Designing a nanobody against a ketosteroid isomerase-like protein

The surface covered by the binder was a patch of helices, strands and loops on a ketosteroid isomerase-like protein from Sphingobium boeckii, mixing hydrophobic side chains with polar and charged ones. The binder was a 118-residue nanobody, with binding loops CDR1, CDR2 and CDR3.

Target: MPRLGFSCDQSILWRHSMRDAKAQEISDGILQMYRSRDAGFLAKMAADDFVFWDNVSVVEKTVDTIMTEFNQHVGQFESLDATPVRFEPLSDGFLLQYVVQGFVERDESAKDQHVCLIVRLKEGRIARIDEYCDSGG

Starting binder: EVQLVESGGGLVQAGGSLRLSCAASGSTSPSYANRWYRQAPGKQRELVASIRYDGSTNYVDSVKGRFTISRDNAENTLYLQMNSLKPEDTAVYYCWDYVGFFPGFDYWGQGTQVTVSS

All structures and binding outcomes were computed from modelled interfaces, and none was measured. Numbering runs sequentially along each chain and follows no antibody scheme. Mutated residues always belong to the binder.

The first variant changed Pro30 to Leu in CDR1. The starting design had no reliable pose, so the proline's contacts were unknown. The model suggested that the mutation left affinity much higher than before, and this became the running best. Leu30 had no consistent contact with the target, so the effect may have been indirect, perhaps through loop shape.

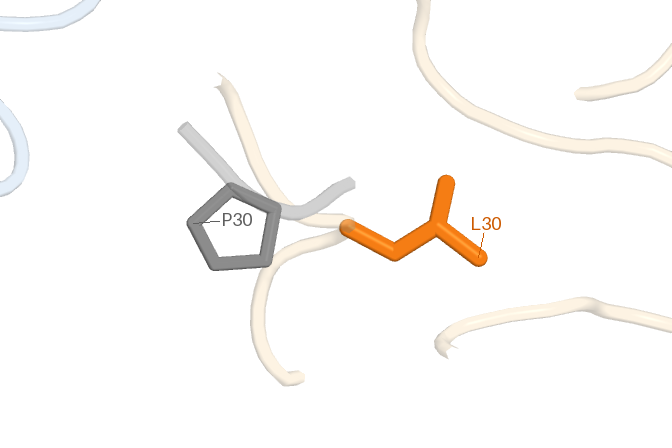
Pro30 to Leu, with the old binder overlaid on the new pose and no target residue near enough to draw; close-ups show old side chains gray, new ones orange and target residues blue. These views use one predicted model apiece and draw its polar contacts as dashes; the text goes by what most predictions agree on, which may be fewer bonds.

The next variant combined Ser27 to Arg, Arg52 to Leu and Gly100 to Ser. Ser27 had grazed target Gln72, Arg52 had hydrogen-bonded to the target's Val56 backbone and packed on Val58, and Gly100 had skimmed target Phe52, Asp54, Lys61 and Glu131. With these applied, binding was expected to weaken. Arg27's backbone bonded to Gln72, and Ser100 met Phe52 and bonded to Asp54 and Lys61, but Leu52 only brushed Val58. Losing Arg52's grip may have outweighed the gains, though no mutation was isolated here.

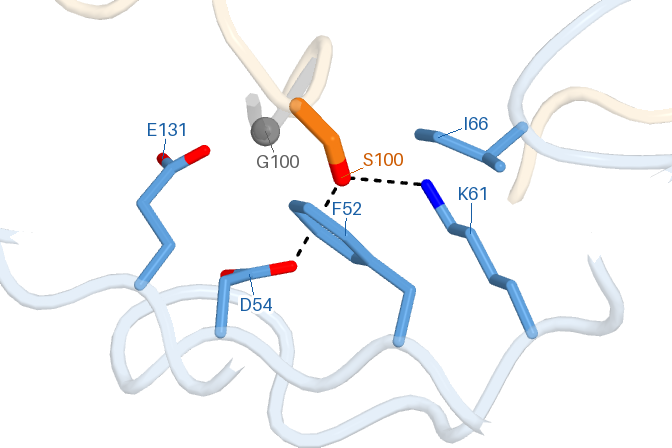
Gly100 to Ser, with target Phe52, Asp54, Lys61, Ile66 and Glu131.

Another variant made Thr28 to Ser, Tyr32 to Ile and Pro103 to Asn. On the target, Thr28 had rested on Gln72, Tyr32 on Val59, Lys61 and Thr65, and Pro103 on His73 and Phe77. Its affinity was estimated to be far below that of the running best. No reliable pose emerged. Lost nonpolar packing was a plausible cause, but blame could not be divided.

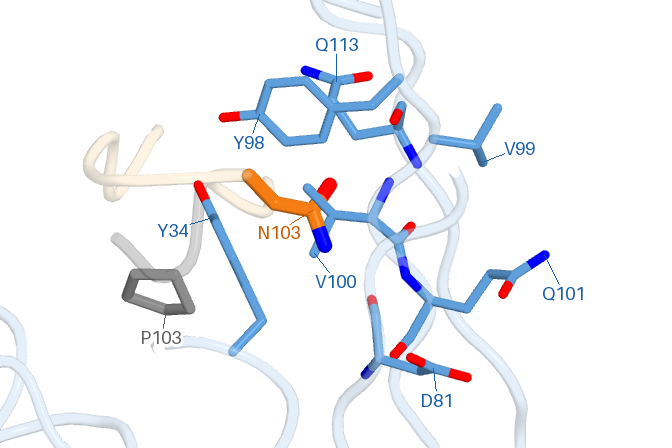
Pro103 to Asn, overlaid on the earlier pose, with target residues including Tyr34, Tyr98, Val100 and Gln113.

Ser27 to Arg was then tried alone, replacing the serine that grazed target Gln72. Swapped into the running best, it severely impaired predicted binding. The arginine also only grazed Gln72, while binder Ser31 and Val99 lost target Glu69. In this setting the long side chain apparently disturbed the interface without finding a partner.

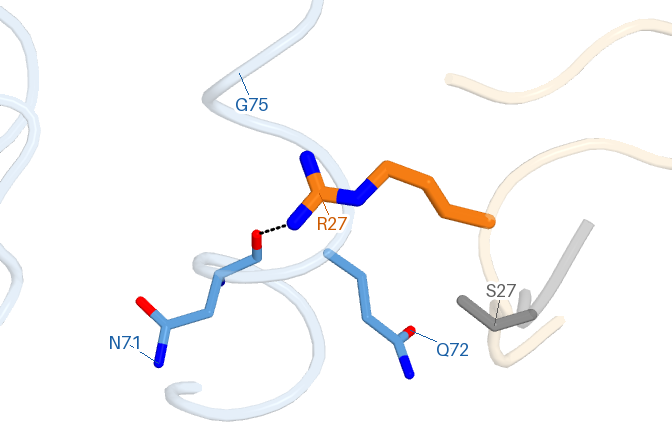
Ser27 to Arg, with target Asn71, Gln72 and Gly75.

Ala33 to Val enlarged a CDR1 residue that lay against target Val56 and Ser57. The model suggested that this left affinity lower than before. Valine kept both partners, but binder Tyr32 shifted its contacts and binder Tyr98 lost its hydrogen bond to target Glu131. The branched side chain may have been too bulky for a snug site.

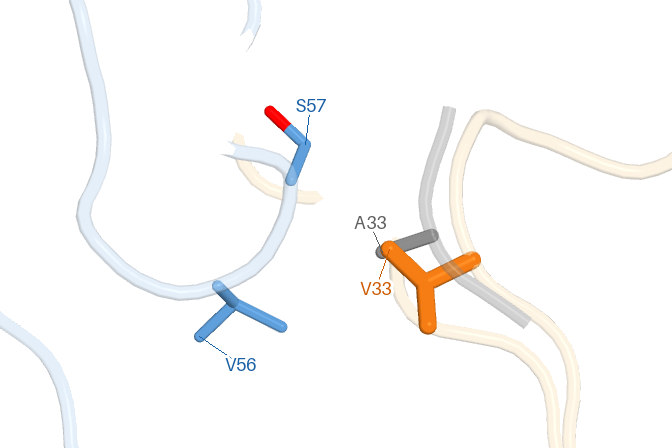
Ala33 to Val, with target Val56 and Ser57.

Trp96 to Ser removed a large ring at the base of CDR3 that packed against target Ser135. With it applied, binding was expected to weaken sharply. Ser96 made no lasting contact, and binder Ala33 came away from target Val56 and Ser57. The ring may have supported this particular pose.

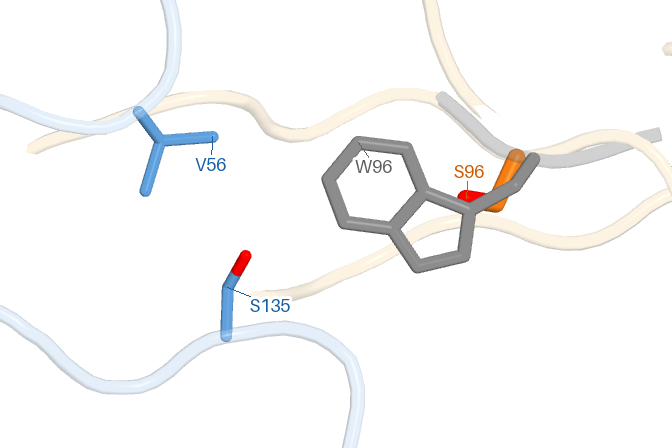
Trp96 to Ser, with target Val56 and Ser135.

Ser27 to Arg, Trp96 to Ser and Gly100 to Ser were next combined. The old residues had, respectively, grazed target Gln72, packed on Ser135, and skimmed Phe52, Asp54, Lys61 and Glu131. This variant's affinity was estimated to be higher than that of the running best, and all three mutations were carried forward.

The pose shifted. Arg27's backbone bonded to Gln72, Ser96 had no stable partner, and Ser100 packed on Phe52 and hydrogen-bonded to Asp54 and Lys61, as a small hydroxyl group can. Binder Phe101 gained target Tyr34, Leu42 and Phe70. Two of these mutations had been harmful alone, so their effects evidently depended on context. Ser100 was never tested alone and could not take sole credit.

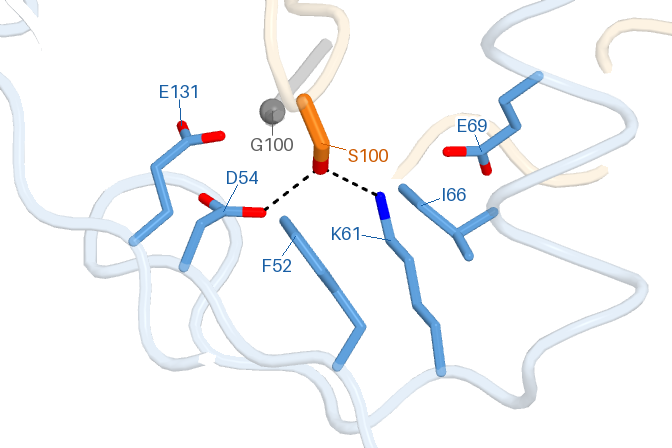
Gly100 to Ser, with target Phe52, Asp54, Lys61, Ile66, Glu69 and Glu131.

Leu30 to Pro restored the original residue where leucine now brushed target Glu69. Swapped into the running best, it boosted predicted binding and was kept. Proline also only brushed Glu69, but binder Thr28 gained packing and hydrogen bonds with target Gln72. Its rigid ring may have set CDR1 in a shape suited to the shifted pose, although leucine had been favored in the original background.

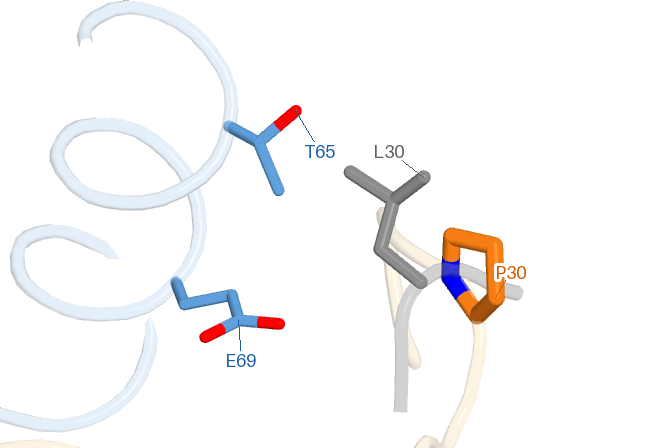
Leu30 to Pro, with target Thr65 and Glu69.

Pro30 to Asn put a polar residue in place of that light touch on target Glu69. The model suggested that it left affinity lower than before. Asn30 found no regular partner. So small a contact change explained little, and a looser loop was one possibility.

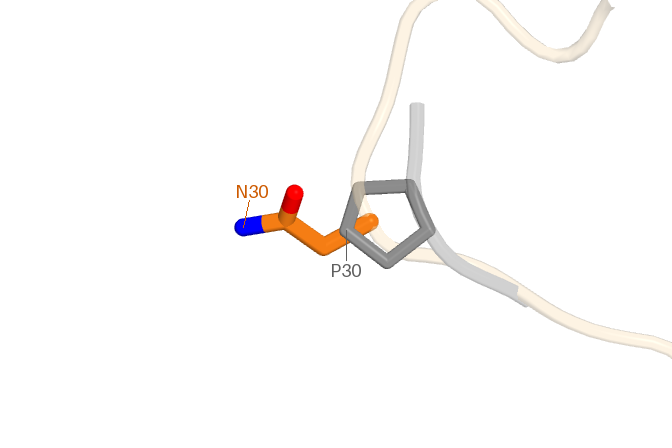
Pro30 to Asn, with no target residue near enough to draw.

Pro30 to Ala replaced the same proline, at the fringe of target Glu69, with a small nonpolar residue. With it applied, binding was expected to weaken. Ala30 held no contact, and binder Tyr32 lost target Val59 and Lys61, again suggesting that proline organized its neighbors in this pose.

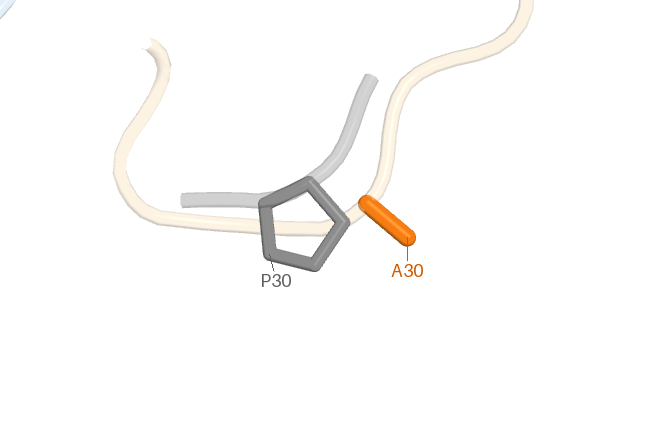
Pro30 to Ala, with no target residue in drawing range.

Gly26 to Leu altered a CDR1 residue whose backbone hydrogen-bonded to target Gln72. The variant's affinity was estimated to be far below that of the running best. Leu26 merely skimmed Gln72, and both binder Thr28's backbone bond to it and binder Arg27's salt bridge to target Glu69 disappeared. Glycine permits backbone angles that leucine resists, and this loop probably needed them.

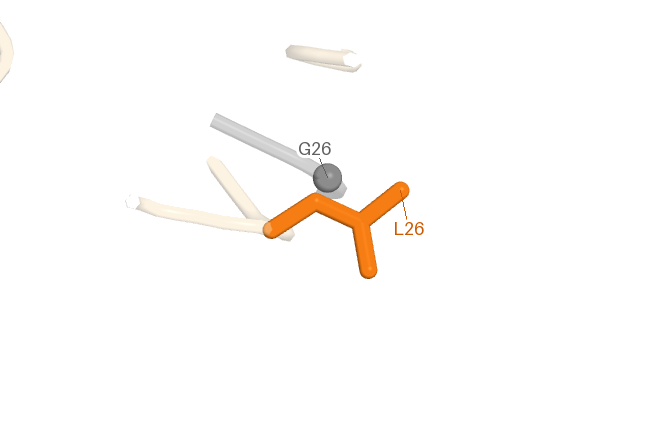
Gly26 to Leu, with no target residue close enough to show.

Arg27 to Trp replaced the arginine that by now formed a salt bridge with target Glu69. Swapped into the running best, it greatly impaired predicted binding. Trp27 only grazed target Gln72, and binder Thr28 loosened its hold there. A neutral ring could not replace the charge pairing, which seemed valuable once the pose allowed it.

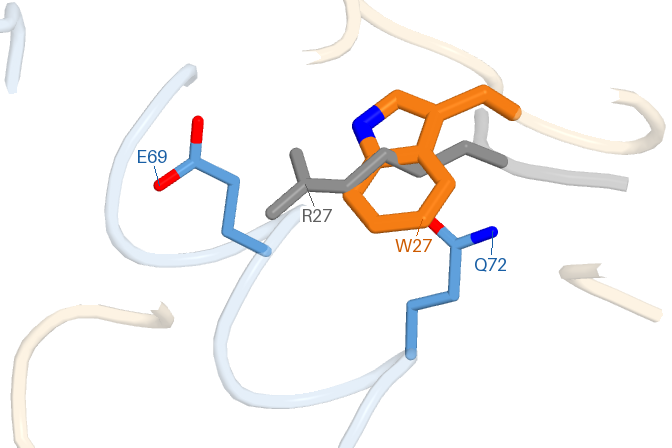
Arg27 to Trp, with target Glu69 and Gln72.

Tyr32 to Phe, Val99 to Pro and Phe102 to Trp came together. Tyr32 had lain against target Val59, Lys61, Thr65 and Glu69, and Val99 against His73. Phe102 had nestled among target Tyr34, Phe70, His73, Val74, Phe77 and Leu80. The model suggested that the combination left affinity much lower than before. It gave no dependable pose, so a missing hydroxyl, a constrained backbone and an oversized ring all remained possible causes.

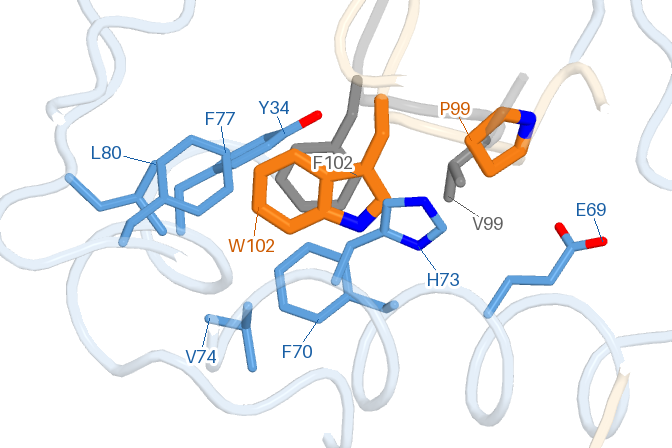
Phe102 to Trp and Val99 to Pro, with target residues including Tyr34, Glu69, Phe70, His73 and Phe77.

Val99 to Gly removed the CDR3 side chain resting on target His73. With it applied, binding was expected to weaken greatly. Glycine scarcely reached His73, and CDR1 lost its backbone bonds to target Gln72 and its salt bridge to Glu69. Valine probably both covered the histidine and steadied the loops along this helix.

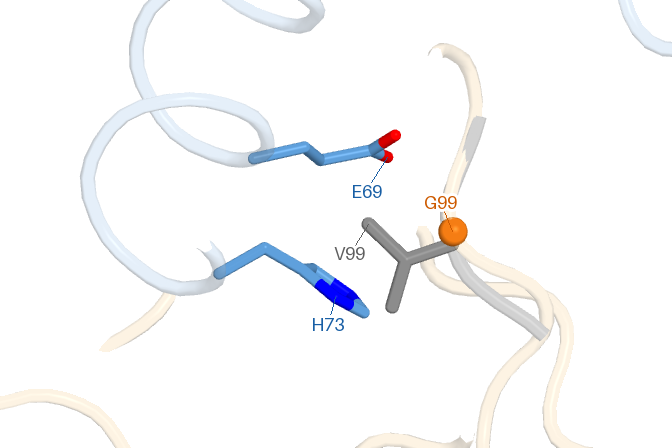
Val99 to Gly, with target Glu69 and His73.

Phe102 to Leu changed the ring seated among target Tyr34, Phe70, His73, Val74, Phe77 and Leu80. The variant's affinity was estimated to be far lower than that of the running best. Leucine kept the other partners but lost His73 and Val74, and the same CDR1 bonds broke. Being hydrophobic was apparently insufficient, as this aromatic pocket seemed to need a broad, flat ring.

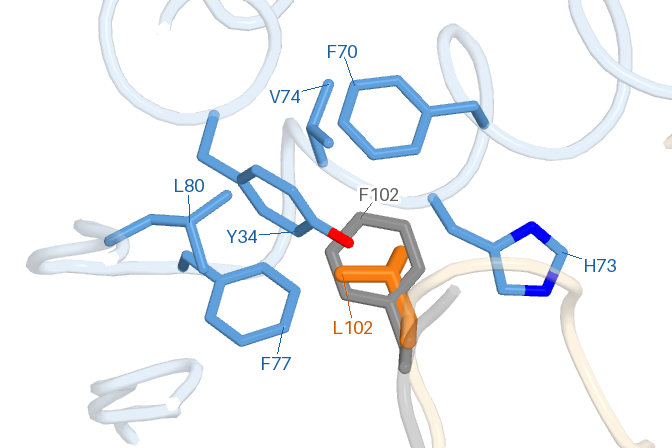
Phe102 to Leu, with target Tyr34, Phe70, His73, Val74, Phe77 and Leu80.

A further variant made Arg52 to Asp and Tyr53 to Lys in CDR2, with Asp106 to Tyr in CDR3. Arg52 had bonded to the target's Val56 backbone and packed on Ser57 and Val58, while Tyr53 had brushed target Val59 and Asp106 had brushed His73. Swapped into the running best, these changes severely impaired predicted binding. No pose could be trusted. Short, acidic aspartate was unlikely to reproduce arginine's reach and hydrogen bond, but the other mutations may also have contributed.

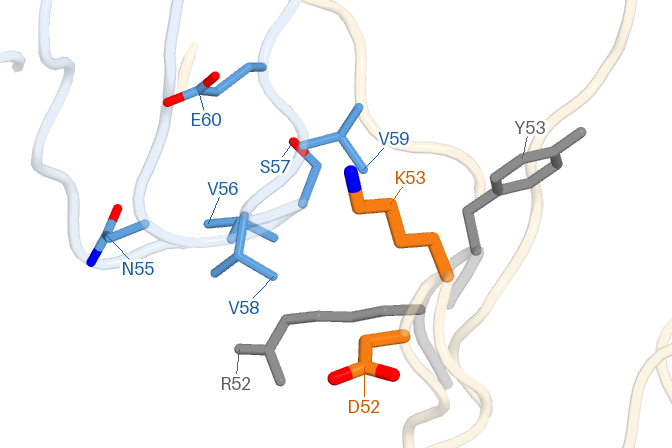
Arg52 to Asp and Tyr53 to Lys, overlaid on the earlier pose, with target Asn55 through Glu60.

The best design overall carried Ser27 to Arg, Trp96 to Ser and Gly100 to Ser, with Pro30 restored. Its interface was modelled with confidence, and its predicted binding was far better than that of the start.

Final binder: EVQLVESGGGLVQAGGSLRLSCAASGRTSPSYANRWYRQAPGKQRELVASIRYDGSTNYVDSVKGRFTISRDNAENTLYLQMNSLKPEDTAVYYCSDYVSFFPGFDYWGQGTQVTVSS

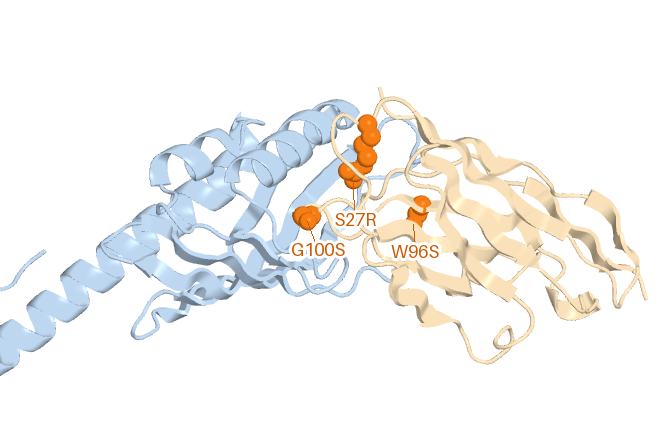
The final complex, with the target pale blue, the binder pale orange and side chains differing from the start as orange spheres.

The predictions favored a CDR3 that filled the target's hydrophobic surface with aromatic rings. Binder Phe102 sat among target Tyr34, Phe70, His73, Val74, Phe77 and Leu80, with binder Val99 covering His73. Binder Tyr98, Phe101 and Phe105 also packed extensively, though they were never mutated. Binder Ser100 offered a small hydroxyl to target Asp54 and Lys61.

Around this core, the predictions favored binder Gly26 and Thr28 bonding to target Gln72, a positive Arg27 facing target Glu69, and, in this pose, a rigid Pro30. At the target's Val56 to Val58 loop, they favored a small Ala33 and, less certainly, a long hydrogen-bond donor such as Arg52. They disfavored bulk at binder positions 26 and 33, smaller side chains at 99 and 102, and a neutral ring at 27. Because several preferences changed with context, each mutation was best judged in the design that would carry it.